Designing a nanobody against a Clostridium phage protein

Target, a phage protein from Clostridium (possibly one domain of it): MKILKINNEQFKADKIIKNQTDILGQNLNGNEVFAFRGISDFAGFTVIKEDGEGCDFDTLEPTIADLQTQIFKLTTQLINGGAL

Starting nanobody, numbered sequentially along the chain like the target: QVQLVESGGGLVQAGGSLRLSCAASGRTFSINLMGWFRQAQGKEREFVATIHLRGGSTYYTNSVKGRFTISRDDATNTVYLQMNSLKPEDTAIYYCAASRPRGRVFLLGEEGYDYWGQGTQVTVSS

In silico complex, binder last:
């Protein structure tokens, strides 16, 4: 569980995702439990764990592991197809 | 259908206070979020504050934090904007807006607000 803090209020979700304009909170089922849309200044938004330790926003972008897997798959396809 | 009527605008000296009201009428059970926007002459309309009608959570644009308070009277479907420590830069037409239910969603821009009032002028003299 993560907590989004703003304006002396707290919003709990299992994932808290930030993109260019929005902050979205999702539960484990992938359902949206809160959202802030149309944000122009993110400076007032912070994410913490339930114990109060700071943490990062979740991301929908590929992880390093995801990209490494894709590079491996592409490289394998190129070798098997004779391009390398 | 929901109609929104703003009131409480006027002329006030810098440092002064005003309280805006937004009365909602019609199918008010079908709205979940209300907010205030303002438009200064020659500028785009900008977000000021919002209140979620379920639970009463609020959010404010940075330039008004600590000076403005958005609140709600559940019995009358009226939302207020208490504006303290007013500055000349707060001069604008203030619009009330409301959105249909979308869960616990806060709209910090005009997109997604379904109903709008006609606006009330606030003028802050130096």
């Amino acid at each position: 569980m993560k907590i989004l803090k703003i304006n002396n209020e707290q919003f709990k979700a299992d994932k808290i995702i930030k993109n260019q304009t929005d902050i979205l909170g999702q539960n484990l089922n992938g359902n949206e439990v809160f959202a802030f849309r149309g944000i122009s200044d993110f400076a007032g938004f912070t994410v913490i764990k339930e114990d109060g330790e700071g943490c990062d926003f979740d991301t929908l972008e590929p992880t390093i592991a995801d990209l490494q897997t894709q590079i491996f798959k592409l490289t394998t396809q190129l070798i098997n197809g004779g391009a390398l | 259908q929901v109609q929104l009527v703003e009131s409480g605008g006027g002329l006030v000296q810098a440092g002064g206070s005003l309280r805006l009201s937004c009365a909602a009428s019609g199918r008010t059970f079908s709205i979940n979020l209300m907010g205030w926007f303002r438009q200064a002459q020659g500028k785009e309309r900008e977000f000021v504050a919002t209140i979620h009608l379920r639970g009463g959570s609020t959010y404010y644009t940075n330039s008004v934090k600590g000076r403005f308070t958005i609140s709600r009277d559940d019995a009358t479907n009226t939302v207020y904007l208490q504006m303290n420590s007013l500055k000349p830069e707060d001069t604008a037409i203030y619009y009330c807006a409301a959105s249909r239910p979308r869960g616990r969603v806060f709209l910090l821009g005009e997109e997604g607000y379904d109903y709008w009032g006609q606006g009330t002028q606030v003028t802050v003299s130096s």

All structures and binding outcomes here are computed predictions, not measurements.

Candidate 1. The binder takes T to G at position 58, in CDR2, and L to P at position 108, in CDR3. Against the parent sequence, its predicted binding is judged far worse, and no reliable pose emerges. In the parent, T58 hydrogen-bonds through its backbone to target E9, while L108 packs against target F36 and I39 and pairs backbones with R37. Proline lacks an amide hydrogen and glycine loosens a backbone, so either could be responsible.

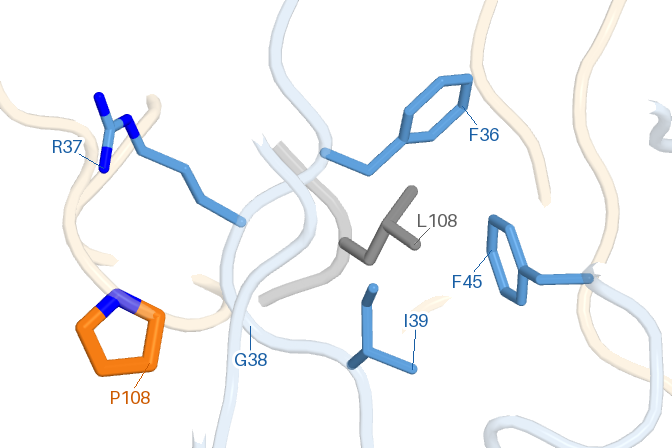
L to P at position 108, overlaid on the parent's pose near target F36, R37 and I39, with old side chains gray, new ones orange and target residues blue. Here and below, any dashes link polar atoms that lie close in one sampled model; the text counts only contacts that most of the models share.

Candidate 2. Given G to N at position 56 and F to L at position 106, predicted binding drops sharply. Position 56 only grazes target E9 in either form. L106 keeps its backbone hydrogen bonds to target A35 and R37 and its packing on F36, but loses F11. Leucine may be too small to span both aromatic rings.

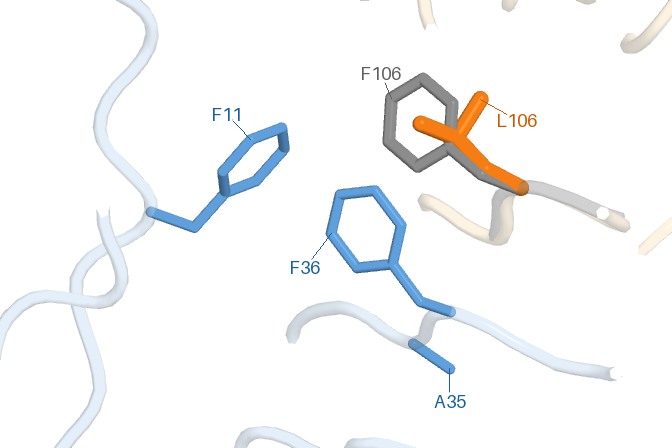
F to L at position 106, with target F11, A35 and F36.

Candidate 3. The binder bearing F to L at position 106 and L to I at position 107 is predicted to engage the target far less tightly than the parent does. L106 again misses target F11, and I107 only brushes target R37, where leucine packed. Binder S57 loses its hydrogen bond to target E9. New contacts, from binder Y59 to target F36 and binder K65 to target N7, do not compensate.

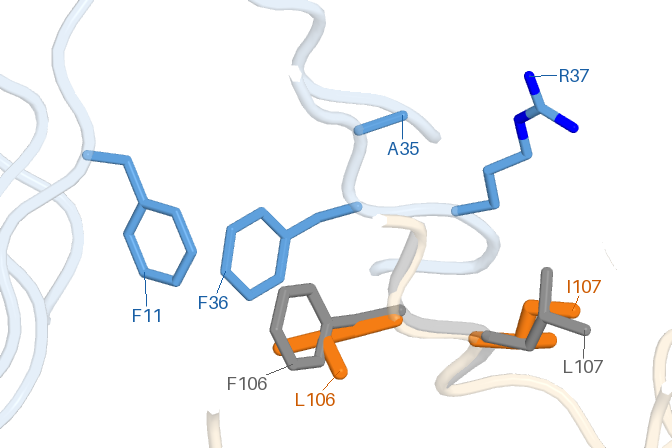
F to L at position 106 and L to I at position 107, with target F11, F36 and R37.

Candidate 4. With L to A at position 107 and L to I at position 108, the modelled hold on the target is much weaker, and the binder has no dependable placement. Alanine removes most of the side chain that lay against target R37. Isoleucine branches nearer the backbone than leucine and may fit poorly against target F36 and I39.

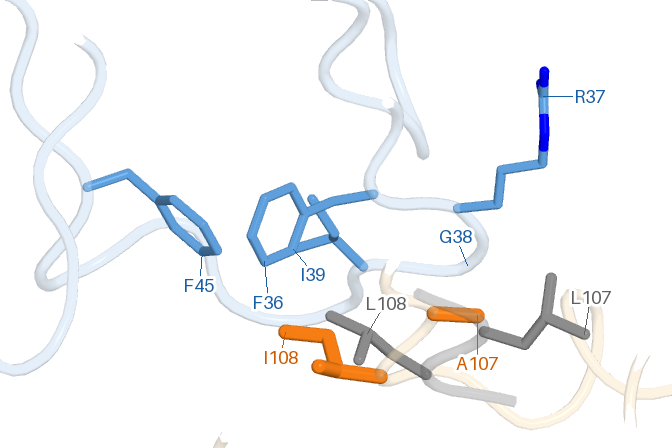
L to A at position 107 and L to I at position 108, with target F36, R37 and I39.

Candidate 5. F to L at position 106 with L to F at position 107, versus the parent: a large predicted advantage to the parent. F107 still packs on target R37, and binder T58, Y59 and K65 gain contacts, yet L106 again lacks target F11. The same loss with different companion substitutions suggests that F106 matters, although it is never changed alone.

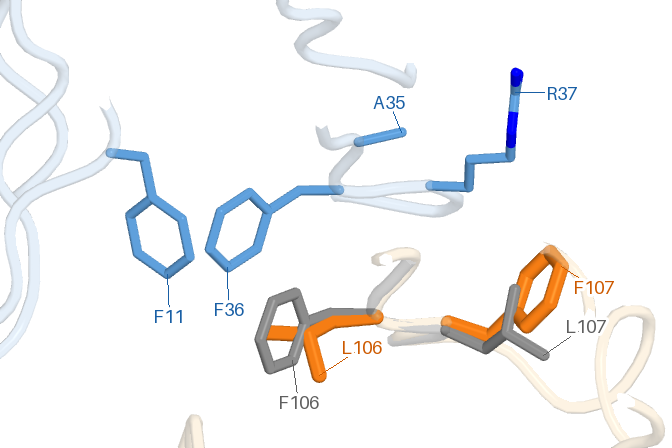
F to L at position 106 and L to F at position 107, with target F11, F36 and R37.

Candidate 6. The variant with H to N at position 52 and L to W at position 53 is compared with the parent, and its predicted binding is judged worse. Neither CDR2 position touches the target steadily before or after, and binder K65 gains a hydrogen bond to target N7. The contacts do not explain the decline.

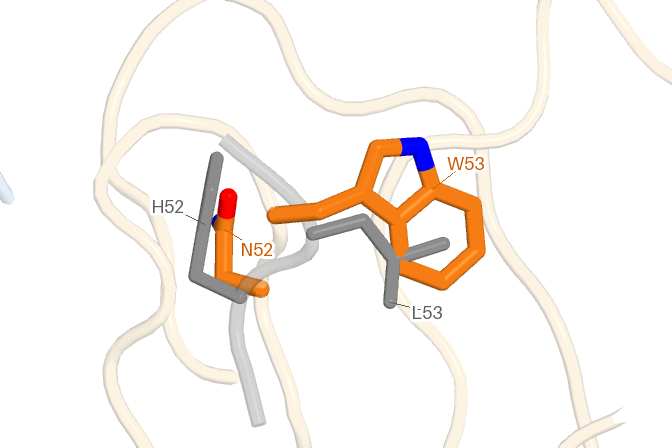
H to N at position 52 and L to W at position 53, with no target residue near enough to draw.

Candidate 7. Given S to Y at position 57 and V to I at position 105, computed binding falls steeply, leaving no trustworthy pose. Parent S57 hydrogen-bonds to target E9, and V105 rests on target A35 and R37. Both replacements are larger, so crowding at either site is possible.

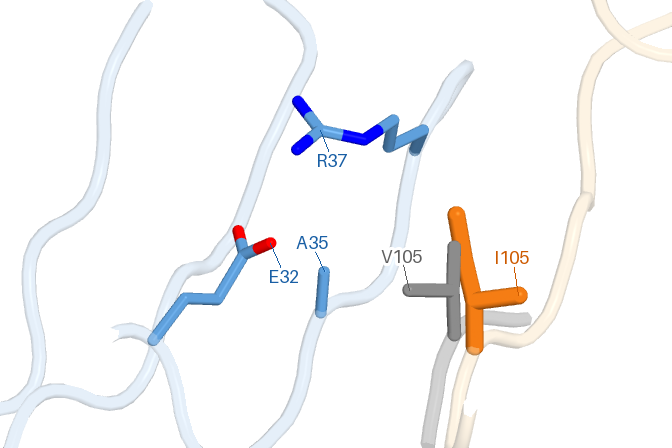
V to I at position 105, with target E32, A35 and R37.

Candidate 8. The binder bearing T to D at position 58 and R to K at position 104 is expected to engage less tightly than the parent. D58 loses the backbone hydrogen bond to target E9 and merely skims N7, perhaps because the acidic side chains repel. K104 keeps its packing on target F34 and backbone bond to A35, but leaves F11.

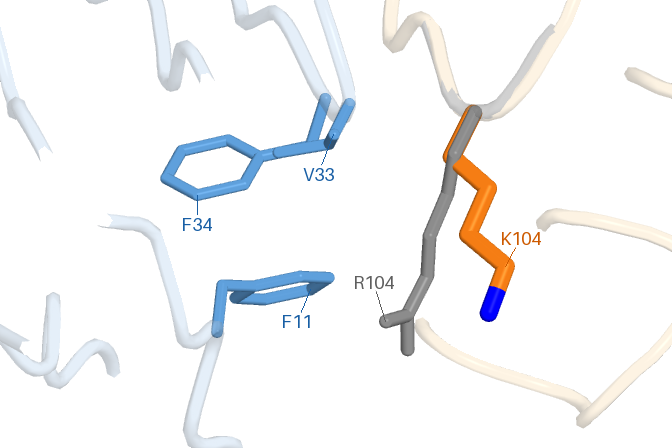
R to K at position 104, with target F11, V33 and F34.

Candidate 9. With S to N at position 57 and R to Y at position 104, the predicted hold is stronger. N57 keeps the hydrogen bond to target E9 and adds packing on E9 and F11. Y104 preserves the arginine's contacts, now offering a ring to target F11 and F34. Binder Y59 also gains packing on target N7 and F36, and the backbone of binder Y60 bonds to N7. A snugger CDR2 may contribute, and this candidate becomes the parent sequence.

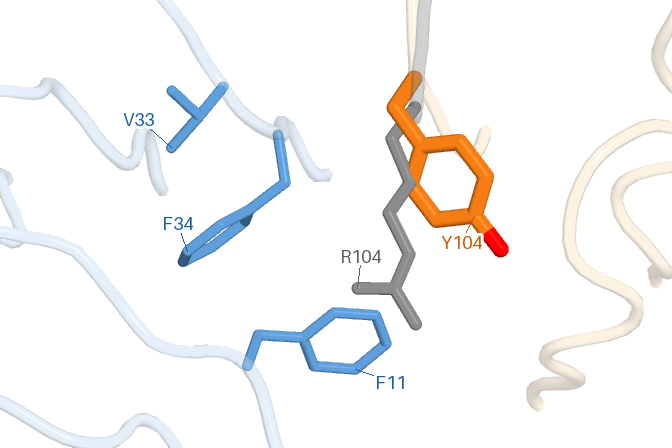
R to Y at position 104, with target F11, V33 and F34.

Candidate 10. Y to F at position 104 with G to T at position 109, versus the new parent: a wide predicted advantage to the parent, with no credible pose for the variant. Phenylalanine keeps the ring that met target F11 and F34, shedding only a hydroxyl. Threonine puts a branched side chain where glycine grazed target R37 and G38, which may strain the loop, but the effects cannot be separated.

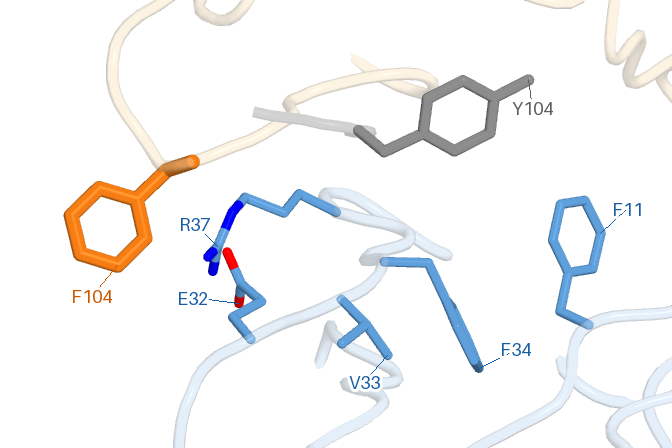
Y to F at position 104, overlaid on the parent's pose near target F11, V33 and F34.

Candidate 11. The variant with S to N at position 99 and Y to M at position 104 is weighed against the parent, and its predicted binding is judged better. Position 99 has no lasting target contact in either form. Flexible, nonpolar M104 retains target F34 and the backbone bond to A35 but gives up F11, so that contact appears dispensable here. Binder L108 trades packing on target F36 for R37. These changes do not clearly explain the gain. Both substitutions carry forward.

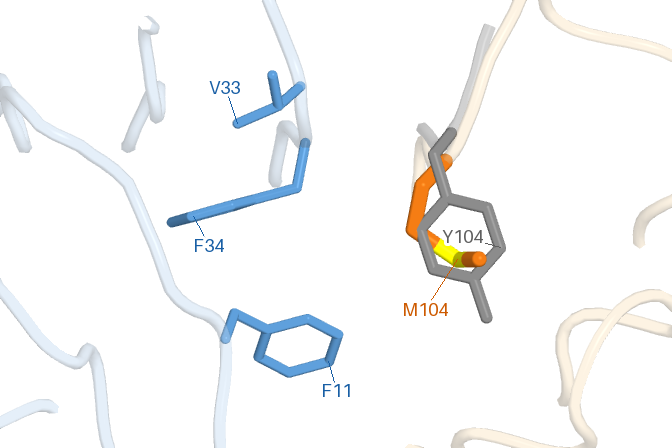
Y to M at position 104, with target F11, V33 and F34.

Candidate 12. Given N to L at position 57 and L to K at position 108, predicted binding drops heavily and no convincing pose is found. Leucine cannot make the asparagine's hydrogen bond to target E9. Lysine brings a positive charge to a site that packed on target I39 and the positively charged R37, a likely mismatch.

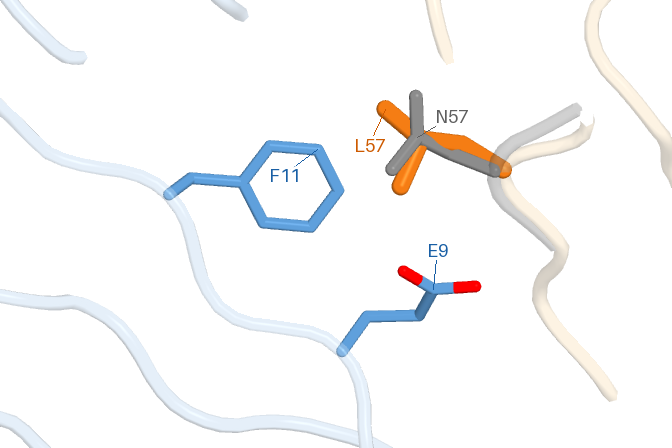
N to L at position 57, overlaid on the parent's pose near target E9 and F11.

Candidate 13. The binder bearing N to R at position 57 and G to D at position 109 is predicted to engage more tightly than the parent. R57 gives up the hydrogen bond to target E9 but still packs on E9 and F11. D109 rests on target G38, which glycine hardly reached, and binder L108 regains target F36. Charge may help, with arginine near acidic E9 and aspartate near basic R37, though no salt bridge appears. This is the new parent sequence.

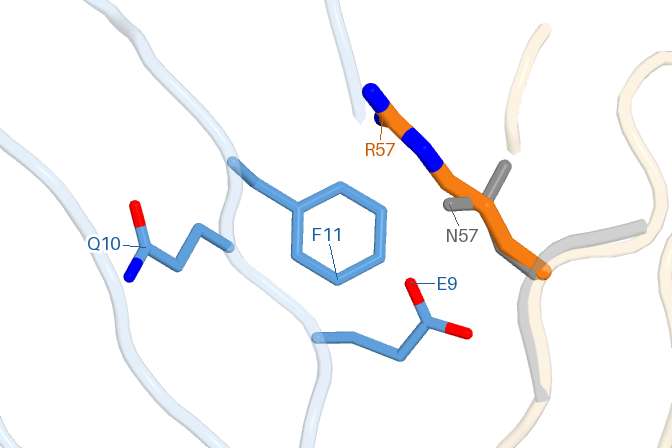
N to R at position 57, with target E9, Q10 and F11.

Candidate 14. With R to G at position 57 and D to E at position 109, the computed hold is much weaker. G57 has no side chain to cover target F11 and scarcely reaches E9, whereas E109 still packs on target G38. The lost packing at position 57 is the likelier cause.

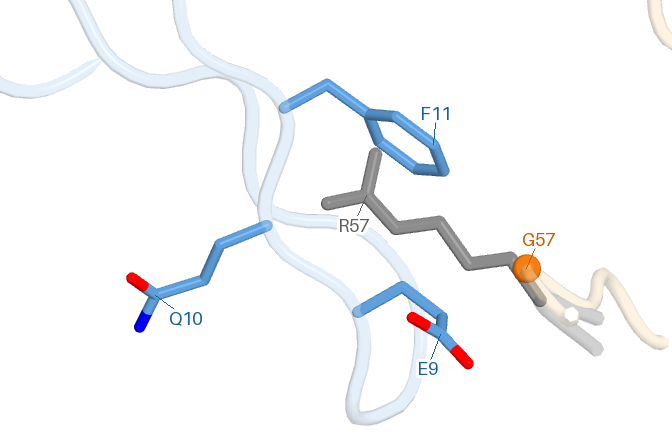
R to G at position 57, with target E9, Q10 and F11.

Candidate 15. R to W at position 57 with V to E at position 105, versus the parent: a large predicted advantage to the parent. W57 keeps the packing on target E9 and F11, though binder T58 loses a hydrogen bond to E9. E105 forms a salt bridge with target R37, but leaves A35 and approaches the like charge of target E32. Repulsion and lost nonpolar contact may outweigh the salt bridge.

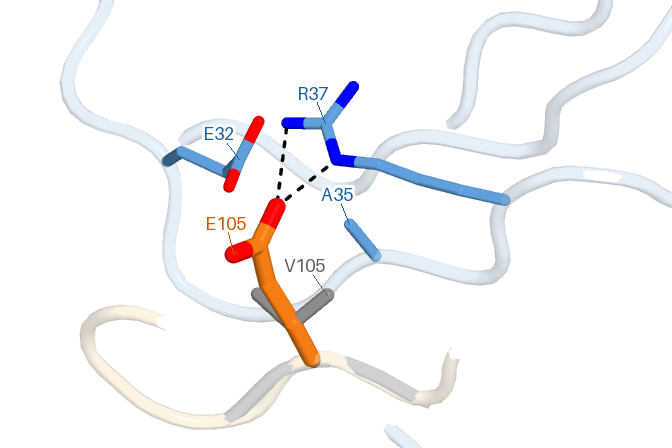
V to E at position 105, with target E32, A35 and R37.

Candidate 16. The variant with H to N at position 52 and M to Y at position 104 is set against the parent, and its predicted binding is judged worse. Y104 recovers target F11 and binder Y60 gains packing on target N7, while position 52 still has no steady contact. The contacts leave the result unexplained. N52 also appears in candidate 6, so an indirect effect on CDR2 is possible.

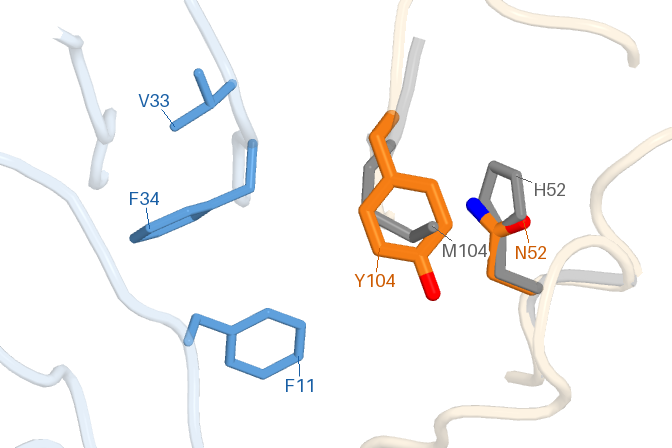
M to Y at position 104 and H to N at position 52, with target F11, V33 and F34.

Candidate 17. Given G to T at position 56 and L to P at position 107, predicted binding falls a long way, with no settled pose. G56 only brushed target E9, but its flexibility may serve the CDR2 loop. Proline removes the leucine that packed on target R37 and could distort the backbone between binder F106 and L108, which both hydrogen-bond to the target strand.

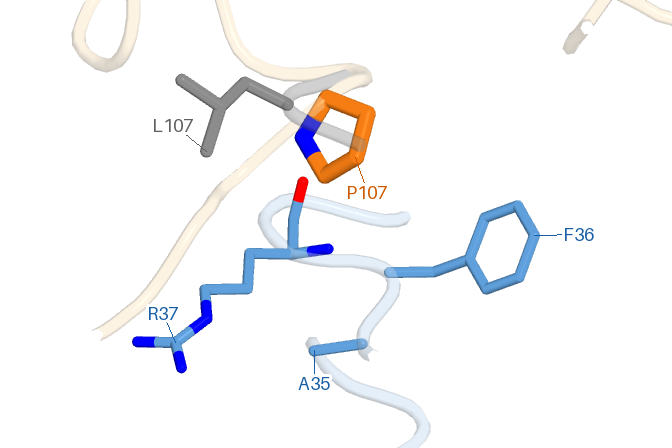
L to P at position 107, overlaid on the parent's pose near target A35, F36 and R37.

Candidate 18. The binder bearing G to N at position 56 and L to Y at position 108 is expected to engage far less tightly than the parent, and cannot be placed reliably. Tyrosine may not fit where leucine packed on target F36, R37 and I39. N56, which replaces a glycine at the fringe of target E9, also features in candidate 2 and could share the blame.

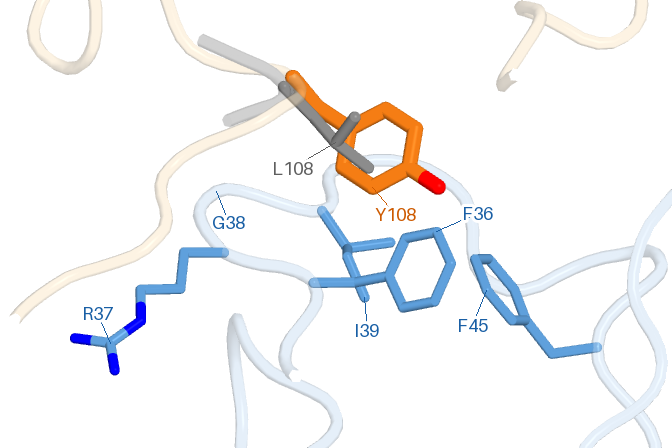
L to Y at position 108, overlaid on the parent's pose near target F36, R37 and I39.

The best design overall is candidate 13, predicted to bind far better than the start, with a confidently modelled interface. It carries S to R at position 57, S to N at position 99, R to M at position 104 and G to D at position 109.

Final sequence: QVQLVESGGGLVQAGGSLRLSCAASGRTFSINLMGWFRQAQGKEREFVATIHLRGGRTYYTNSVKGRFTISRDDATNTVYLQMNSLKPEDTAIYYCAANRPRGMVFLLDEEGYDYWGQGTQVTVSS

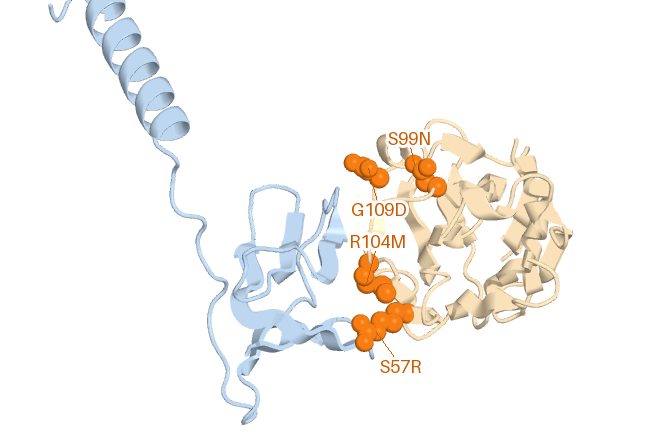
The final complex, with the target pale blue, the binder pale orange and side chains that differ from the start as orange spheres.

The predictions favor a CDR3 that pairs its backbone with target A35 and R37 through binder positions 104, 106 and 108. Along this stretch they favor methionine at 104 against target F34, a small nonpolar valine at 105, and phenylalanine at 106 spanning target F11 and F36. Leucine suits 107, on target R37, and 108, on target F36, R37 and I39, while aspartate at 109 meets target G38.

On the CDR2 side, the models favor a polar side chain at 57 that can pack on target E9 and F11, such as arginine or asparagine. Binder T58 hydrogen-bonds to target E9, and binder Y59 covers target I6, F36 and F45. In the framework, binder Y60 and N62 hydrogen-bond to target N7 and D41.

The predictions argue against shrinking F106, stripping the side chain from 57, placing acids at 58 or 105, putting proline in the paired CDR3 stretch, and replacing H52, G56, L107 or L108. Because substitutions come in pairs, each single-position preference remains an inference.